The target is an Immunity protein 63 domain-containing protein from Gimesia panareensis. Its site comprises a surface of β-strands together with nearby loops and a helix near the C-terminus. The binder is a 112-residue nanobody, numbered sequentially along its chain. Nothing here is measured: both the structures and the effects of each swap are computed.

Target sequence: MKNNFMNNVLLDQLVTKHRCLVEKFGFDLEVKKWFPYFGGSVCLKYRSDSLSVLITKGQDGIGYDVGNGDSAKEYWYSIDILWNYLQGNEEYKKMKPNHEFDFITEQIEWLGEVFSSANQAETEARLHELELSRSRMLFG

Starting nanobody: EVQLVESGGGLVQAGGSLRLSCVASGITSDRKMMAWYRQPPGNERDWVATILSSVTVYADSVKGRFTVSRDNAKNTLYLQMNSLEPEDTATYYCWDFSNRIWGQGTLVTVSS

The predicted pose of the binder on its target:
Amino acid sequence: MKNNFMNNVLLDQLVTKHRCLVEKFGFDLEVKKWFPYFGGSVCLKYRSDSLSVLITKGQDGIGYDVGNGDSAKEYWYSIDILWNYLQGNEEYKKMKPNHEFDFITEQIEWLGEVFSSANQAETEARLHELELSRSRMLFG
Amino acid sequence: EVQLVESGGGLVQAGGSLRLSCVASGITSDRKMMAWYRQPPGNERDWVATILSSVTVYADSVKGRFTVSRDNAKNTLYLQMNSLEPEDTATYYCWDFSNRIWGQGTLVTVSS
Repeated sequence: MKNNFMNNVLLDQLVTKHRCLVEKFGFDLEVKKWFPYFGGSVCLKYRSDSLSVLITKGQDGIGYDVGNGDSAKEYWYSIDILWNYLQGNEEYKKMKPNHEFDFITEQIEWLGEVFSSANQAETEARLHELELSRSRMLFG
Repeated sequence: EVQLVESGGGLVQAGGSLRLSCVASGITSDRKMMAWYRQPPGNERDWVATILSSVTVYADSVKGRFTVSRDNAKNTLYLQMNSLEPEDTATYYCWDFSNRIWGQGTLVTVSS
């Protein structure tokens, strides 16, 4: 079918664009999903021992989220939150890196360290505080 | 058990704006994929918009007029509706893909 062919092409292009996660950083691609009734969105989920990366292609671009590598609990943090944490901000600032995937690959060792079993609880507490700060700034 | 409660519906003149809220309560740690649907009088539920974690997707009929946003800290999903038209009259529902539940709905009536 023409629509299925075009969706497979979009999915393959997205996988190819992010293949360094598998080839260089040792992630496994666990999920490839196309959502036709959501305007043709595509979702990829990559997993390593310490991290998960969620990549979503929608109408207006590509979104990135990072989660804990433990599949027992799935929580996804946006790149603006992780960037605030890397900067040492105690209160959320509406700032993010220019290229979110480059941030992930450039900081992949740091991400693995802060989400390690030894650090995970403190990291998630700090990220939650940043999410609360963001909530106050954006929604009052 | 997760429950969803929509609010913010009401009567508004054409060209006006409304903001709907969907508050999630109960035991849930993550609701990354949620959607808004609407049911016009006498019709089936139609998809309006979906939020996939950090990405939003809209039905063509509402793109540019409606905006979805999410406040993770308050477990709240918003639908900002601008430039409302009589054809937007419907009961609006939120949907949680993880728990596979609907809210009770909130009625929006747009008068000419």

Each variant is built on the incumbent, the best design so far, and compared with it.

## Variant 1: M33Q and F97Y

The binder's Met33, in CDR1, rests against the target's Phe35 and Phe38, and its Phe97, in CDR3, also meets Phe38. For M33Q with F97Y, the model expects binding to fall sharply, and the starting design stays. No reliable pose emerges. Added polarity probably suits this aromatic patch poorly, though neither swap can be blamed alone.

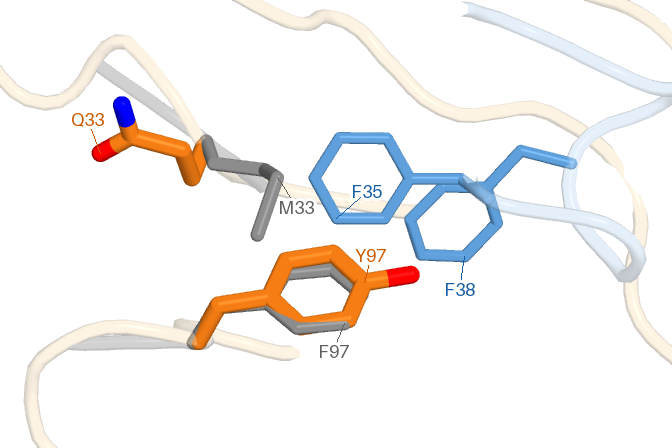
M33Q and F97Y laid onto the incumbent's pose, with old side chains gray, new ones orange and the target's Phe35 and Phe38 blue. The close-ups each come from a single predicted structure, whose polar contacts are dashed; some don't hold up in repeat predictions, and the text doesn't count them.

## Variant 2: S54A and Y58D

In CDR2, Ser54 hydrogen-bonds to the target's Asp65, and the backbone of Tyr58 to the target's Gln59. S54A with Y58D is predicted to make a much looser binder and is discarded. The complex is too uncertain to show which swap matters, though an aspartate at 58 might be repelled by the target's Asp60.

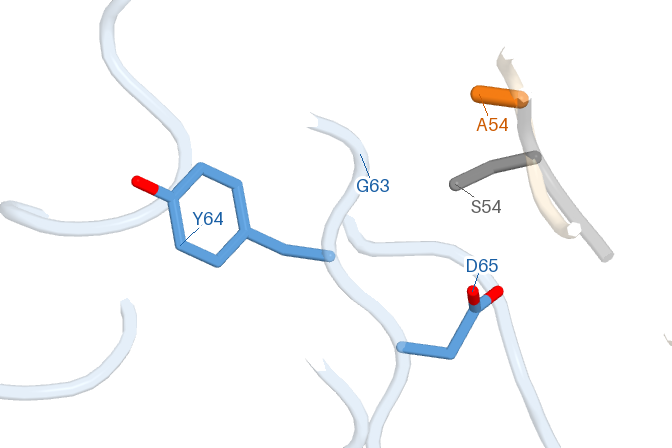
S54A beside the target's Gly63, Tyr64 and Asp65.

## Variant 3: L52N

Leu52 of CDR2 lies against Thr56 on a target strand. The L52N variant's computed binding falls far short of the incumbent's, so leucine stays. The model cannot place this variant with confidence. Asparagine is close to leucine in size, which suggests that its polarity is the difficulty.

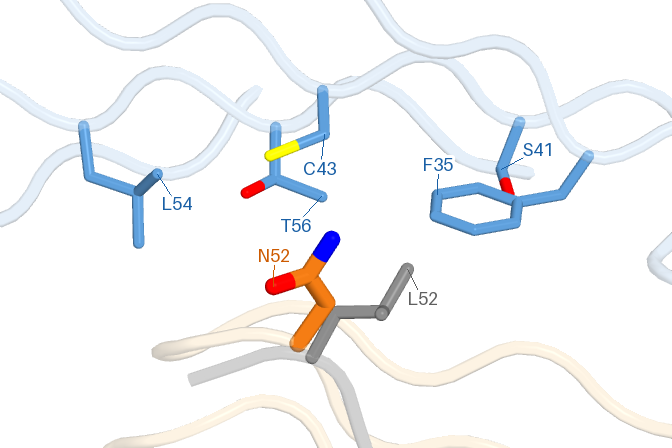
L52N among the target's Phe35, Cys43, Leu54 and Thr56.

## Variant 4: L52D

L52D exchanges the same leucine, still against the target's Thr56, for aspartate. Modelling suggests a large loss of affinity, and the swap is dropped. Again there is no dependable pose; burying a charge in place of a hydrocarbon is probably costly.

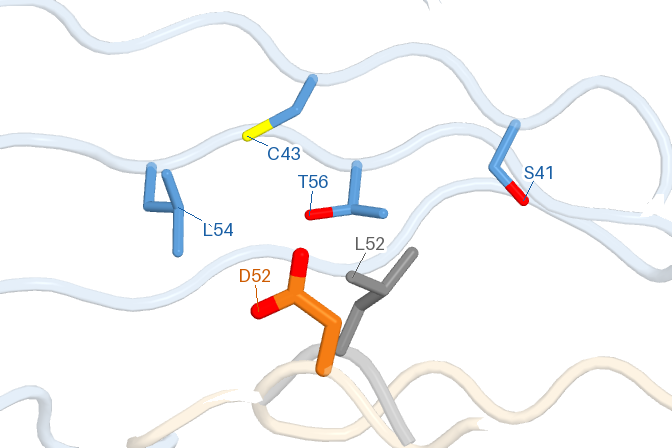
L52D laid onto the incumbent's pose near the target's Ser41, Cys43, Leu54 and Thr56.

## Variant 5: K32W

Lys32 of CDR1 leans on the target's Trp76. Introducing K32W raises the predicted affinity, and this variant becomes the incumbent. The tryptophan settles against the target's Cys43, where its broad ring plausibly covers the strand surface better than a flexible, charged lysine can.

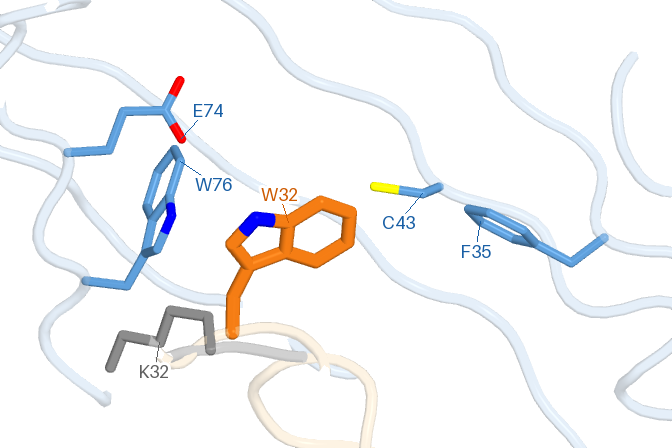
K32W with the target's Phe35, Cys43, Glu74 and Trp76.

## Variant 6: T56N

The binder's own Thr56, in CDR2, hydrogen-bonds to the target's Asp60. On the prediction, T56N counts as neutral for binding, and it is not kept. Asparagine only grazes the target's Gln59 and Asp60, while the binder's Trp32 gains contact with the target's Leu54. The lost bond seems either minor or compensated.

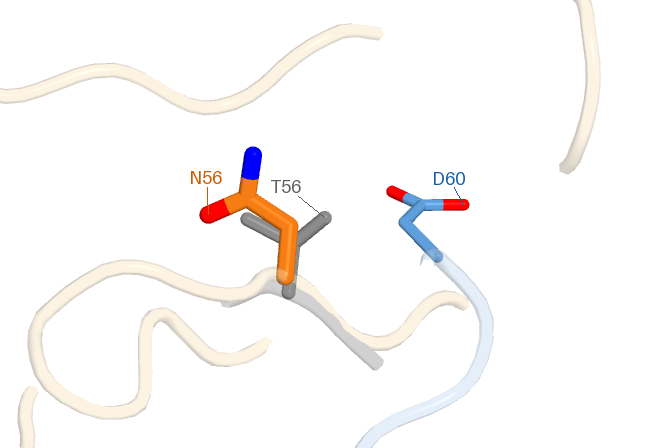
T56N beside the target's Asp60.

## Variant 7: D30E and R31L

In CDR1, Asp30 sits near the like charge of the target's Glu74, and Arg31 brushes the target's Tyr75. For D30E with R31L, the model expects binding to hold, leaving the incumbent in place. Glu30 scarcely reaches Glu74, and Leu31 finds no lasting partner. Apparently one marginal arrangement replaces another.

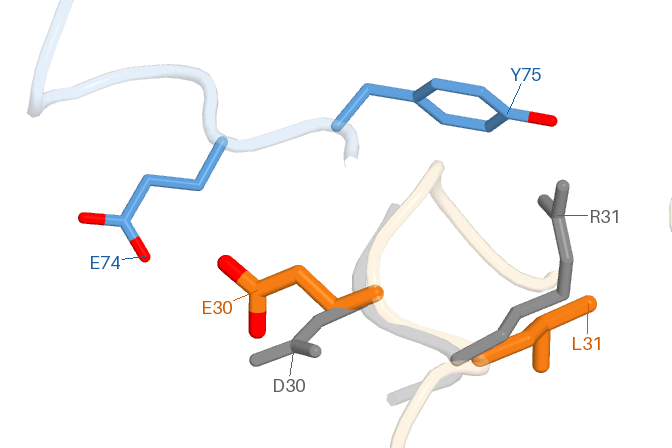
D30E and R31L near the target's Glu74 and Tyr75.

## Variant 8: S54G

The incumbent's Ser54 hydrogen-bonds to the target at Asp65 and at the backbone of Tyr64. S54G is predicted to make the binder far looser, so serine remains. With no trustworthy pose the cause is uncertain, but removing the side chain altogether may cost packing and leave CDR2 too flexible here.

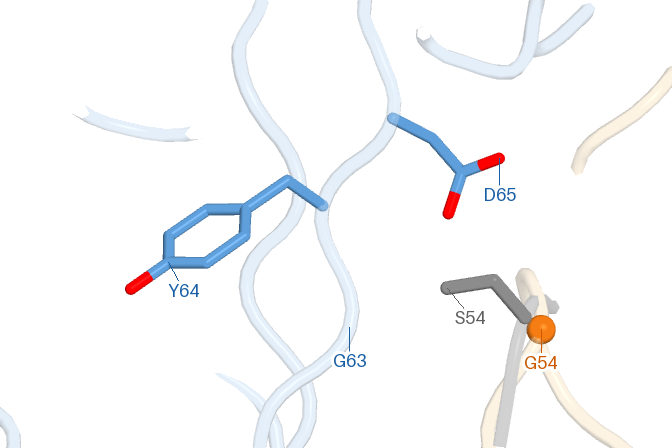
S54G laid onto the incumbent's pose by the target's Gly63, Tyr64 and Asp65.

## Variant 9: D30S and S53G

The binder's Asp30 still faces the target's Glu74, while Ser53 of CDR2 hydrogen-bonds to the target's Asp65. In computed binding, the variant with D30S and S53G far outperforms the incumbent and replaces it.

Ser30 bonds to the backbone of Glu74 through both its backbone and its hydroxyl, and lies against the target's Tyr75. Gly53 makes only glancing contact. The binder's Trp32 adds packing with the target's Lys45 and a hydrogen bond to Glu74, and its Leu52 gains a backbone bond to the target's Thr56. Relief of charge repulsion may let CDR1 seat more closely, although the glycine could also contribute.

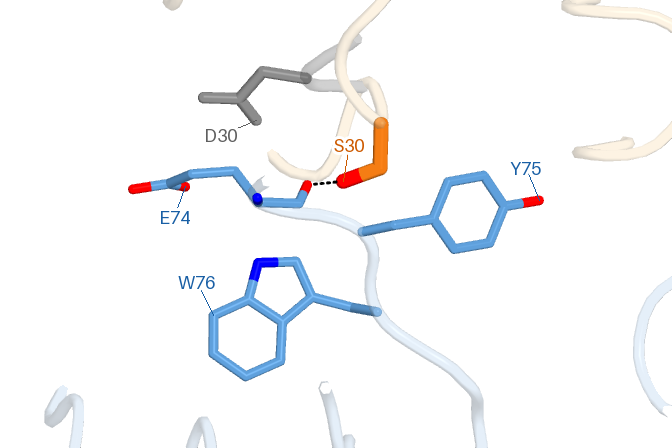
D30S with the target's Glu74, Tyr75 and Trp76.

## Variant 10: S54R

The binder's Ser54 now touches the target's Gly63 and bonds to Asp65 through backbone and side chain. Introducing S54R lowers the modelled affinity, and the swap is set aside. Arginine reaches a salt bridge with the target's Glu100 but also approaches its positive Lys96, and the binder's Trp32 loses its Lys45 contact and Glu74 bond. These costs appear to outweigh the new ion pair.

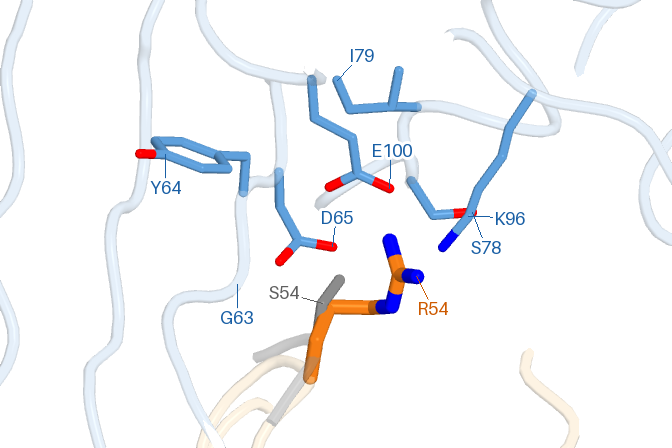
S54R among the target's Gly63, Asp65, Ser78, Lys96 and Glu100.

## Variant 11: W32K and V55I

The binder's Trp32 spans the target's Cys43, Lys45, Leu54 and Trp76 and bonds to Glu74; Val55 of CDR2 meets the target's Thr56. W32K with V55I amounts to a heavy loss in predicted binding and is not adopted. Lysine keeps Trp76 and forms a salt bridge with Glu74 but gives up the strand contacts, whereas isoleucine keeps Thr56 and adds the target's Lys57. Given variant 5, losing the ring is the likelier cause, though V55I is not tested alone.

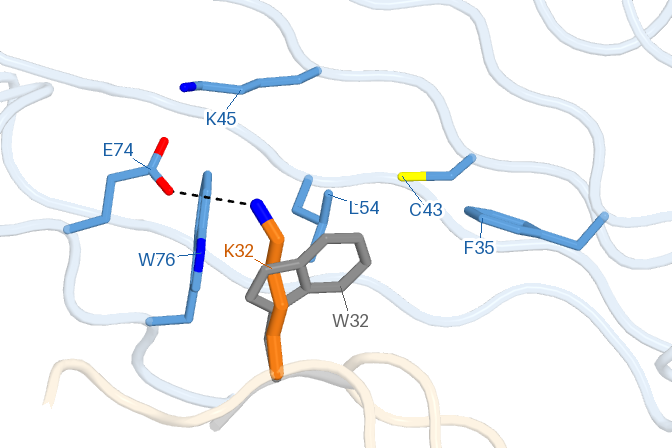
W32K with the target's Cys43, Lys45, Leu54, Glu74 and Trp76.

## Variant 12: L52E and F97I

The binder's Leu52 contacts the target's Phe35 and Thr56, while its Phe97 has no consistent partner in this incumbent. For L52E with F97I, the model expects binding to drop steeply, and the incumbent stands. No convincing pose is found. The result fits the earlier polar swaps at 52, but F97I may share responsibility.

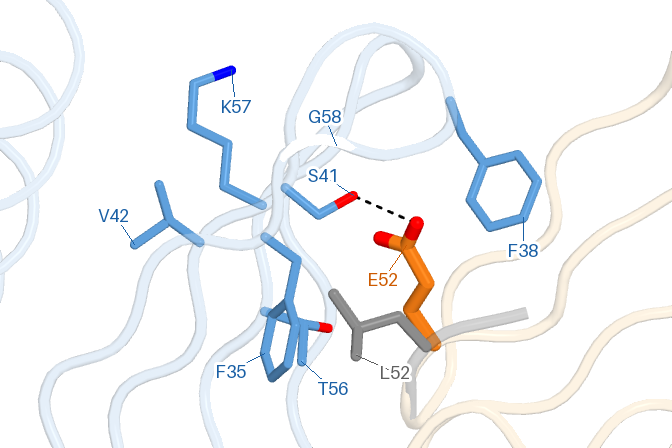
L52E near the target's Phe35, Phe38, Ser41 and Thr56.

## Variant 13: V57M and Y58R

In CDR2, Val57 rests on the target's Phe38, and Tyr58 now only skims the target's Gln59. V57M with Y58R is predicted to leave the binder neither tighter nor looser, and is not carried forward. Methionine extends to the target's Ser41 and Gln59, while arginine hydrogen-bonds to Gln59 and pairs with Asp60. The binder's Leu52, however, loses its backbone bond. That loss, or the cost of stripping water from polar groups, may cancel the gains.

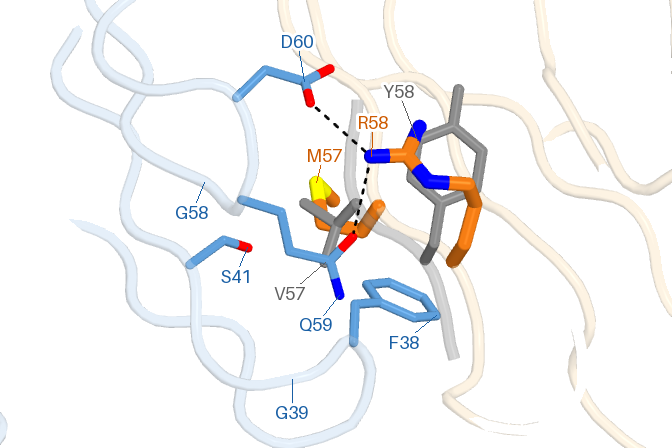
V57M and Y58R with the target's Phe38, Ser41, Gln59 and Asp60.

## Variant 14: R31M and S54A

The binder's Arg31 has no stable contact, and its Ser54 meets the target's Gly63 and bonds twice to Asp65. The variant with R31M and S54A surpasses the incumbent in predicted binding and takes its place.

Met31 remains unengaged, and Ala54 keeps both the Gly63 contact and the backbone bond, so the hydroxyl appears dispensable. In CDR1, Ser29 now touches the target's Glu74 and Ser30 bonds to the backbone of the target's Trp76. Meanwhile the binder's Met33 and Asn72 let go of the target's Phe38 and Glu131, respectively. Neither swap can be credited alone, but the tolerance of alanine points to Y58D, or the different background, as the trouble in variant 2.

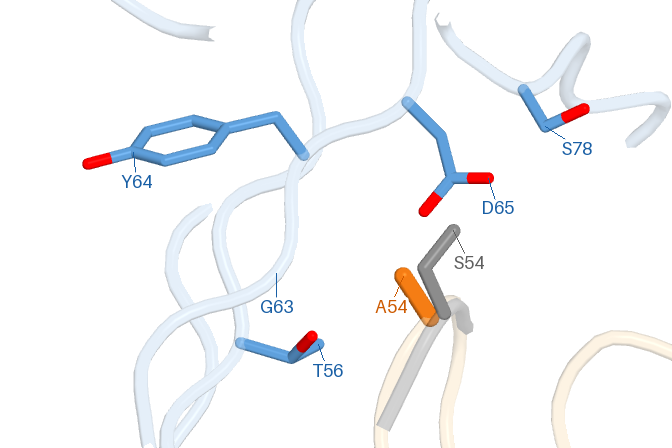
S54A with the target's Thr56, Gly63, Tyr64 and Asp65.

## Variant 15: S30P

Ser30 of CDR1 bonds to the target's backbone at Glu74 and Trp76 and lies against Tyr75. Modelling suggests that S30P costs a great deal of affinity, so serine is retained. Proline keeps only the Tyr75 contact, and the binder's Ser29 and Trp32 lose contacts too. Lacking both an amide hydrogen and a hydroxyl, proline probably cannot hold CDR1 against the target loop.

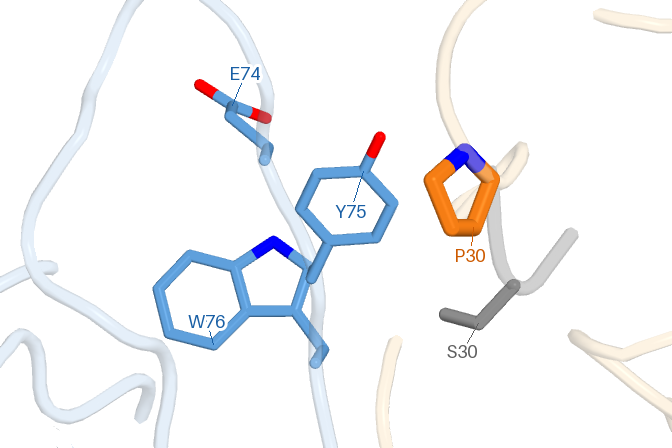
S30P beside the target's Glu74, Tyr75 and Trp76.

## The resulting design

The best design is variant 14, which carries D30S, R31M, K32W, S53G and A in place of Ser54 (S54A). Its predicted binding is far better than that of the start, and its interface is modelled with confidence.

Final sequence: EVQLVESGGGLVQAGGSLRLSCVASGITSSMWMMAWYRQPPGNERDWVATILGAVTVYADSVKGRFTVSRDNAKNTLYLQMNSLEPEDTATYYCWDFSNRIWGQGTLVTVSS

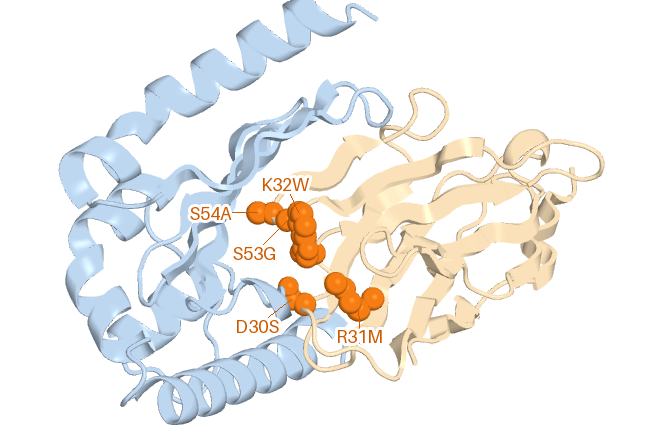
The final complex, with the target pale blue, the binder pale orange and side chains that differ from the start as orange spheres.

The predictions favor a binder whose CDR1 places a large aromatic at 32, over the target's Cys43, Lys45, Leu54 and Trp76, and a small, neutral hydrogen-bond donor at 30. In CDR2 they favor hydrophobic leucine at 52 and a small side chain, alanine or serine, at 54. Binder positions 33, 47, 50, 57 and 97 cover the target's Phe35 and Phe38 and are probably best kept largely nonpolar. Framework positions 69, 71, 73 and 78 meet the helix but remain untested.

The swaps to avoid are polar or acidic residues at 52, glycine or arginine at 54, proline at 30 and a return to lysine at 32. New salt bridges bring no predicted gain in these variants; the target appears to reward close packing and backbone hydrogen bonds instead.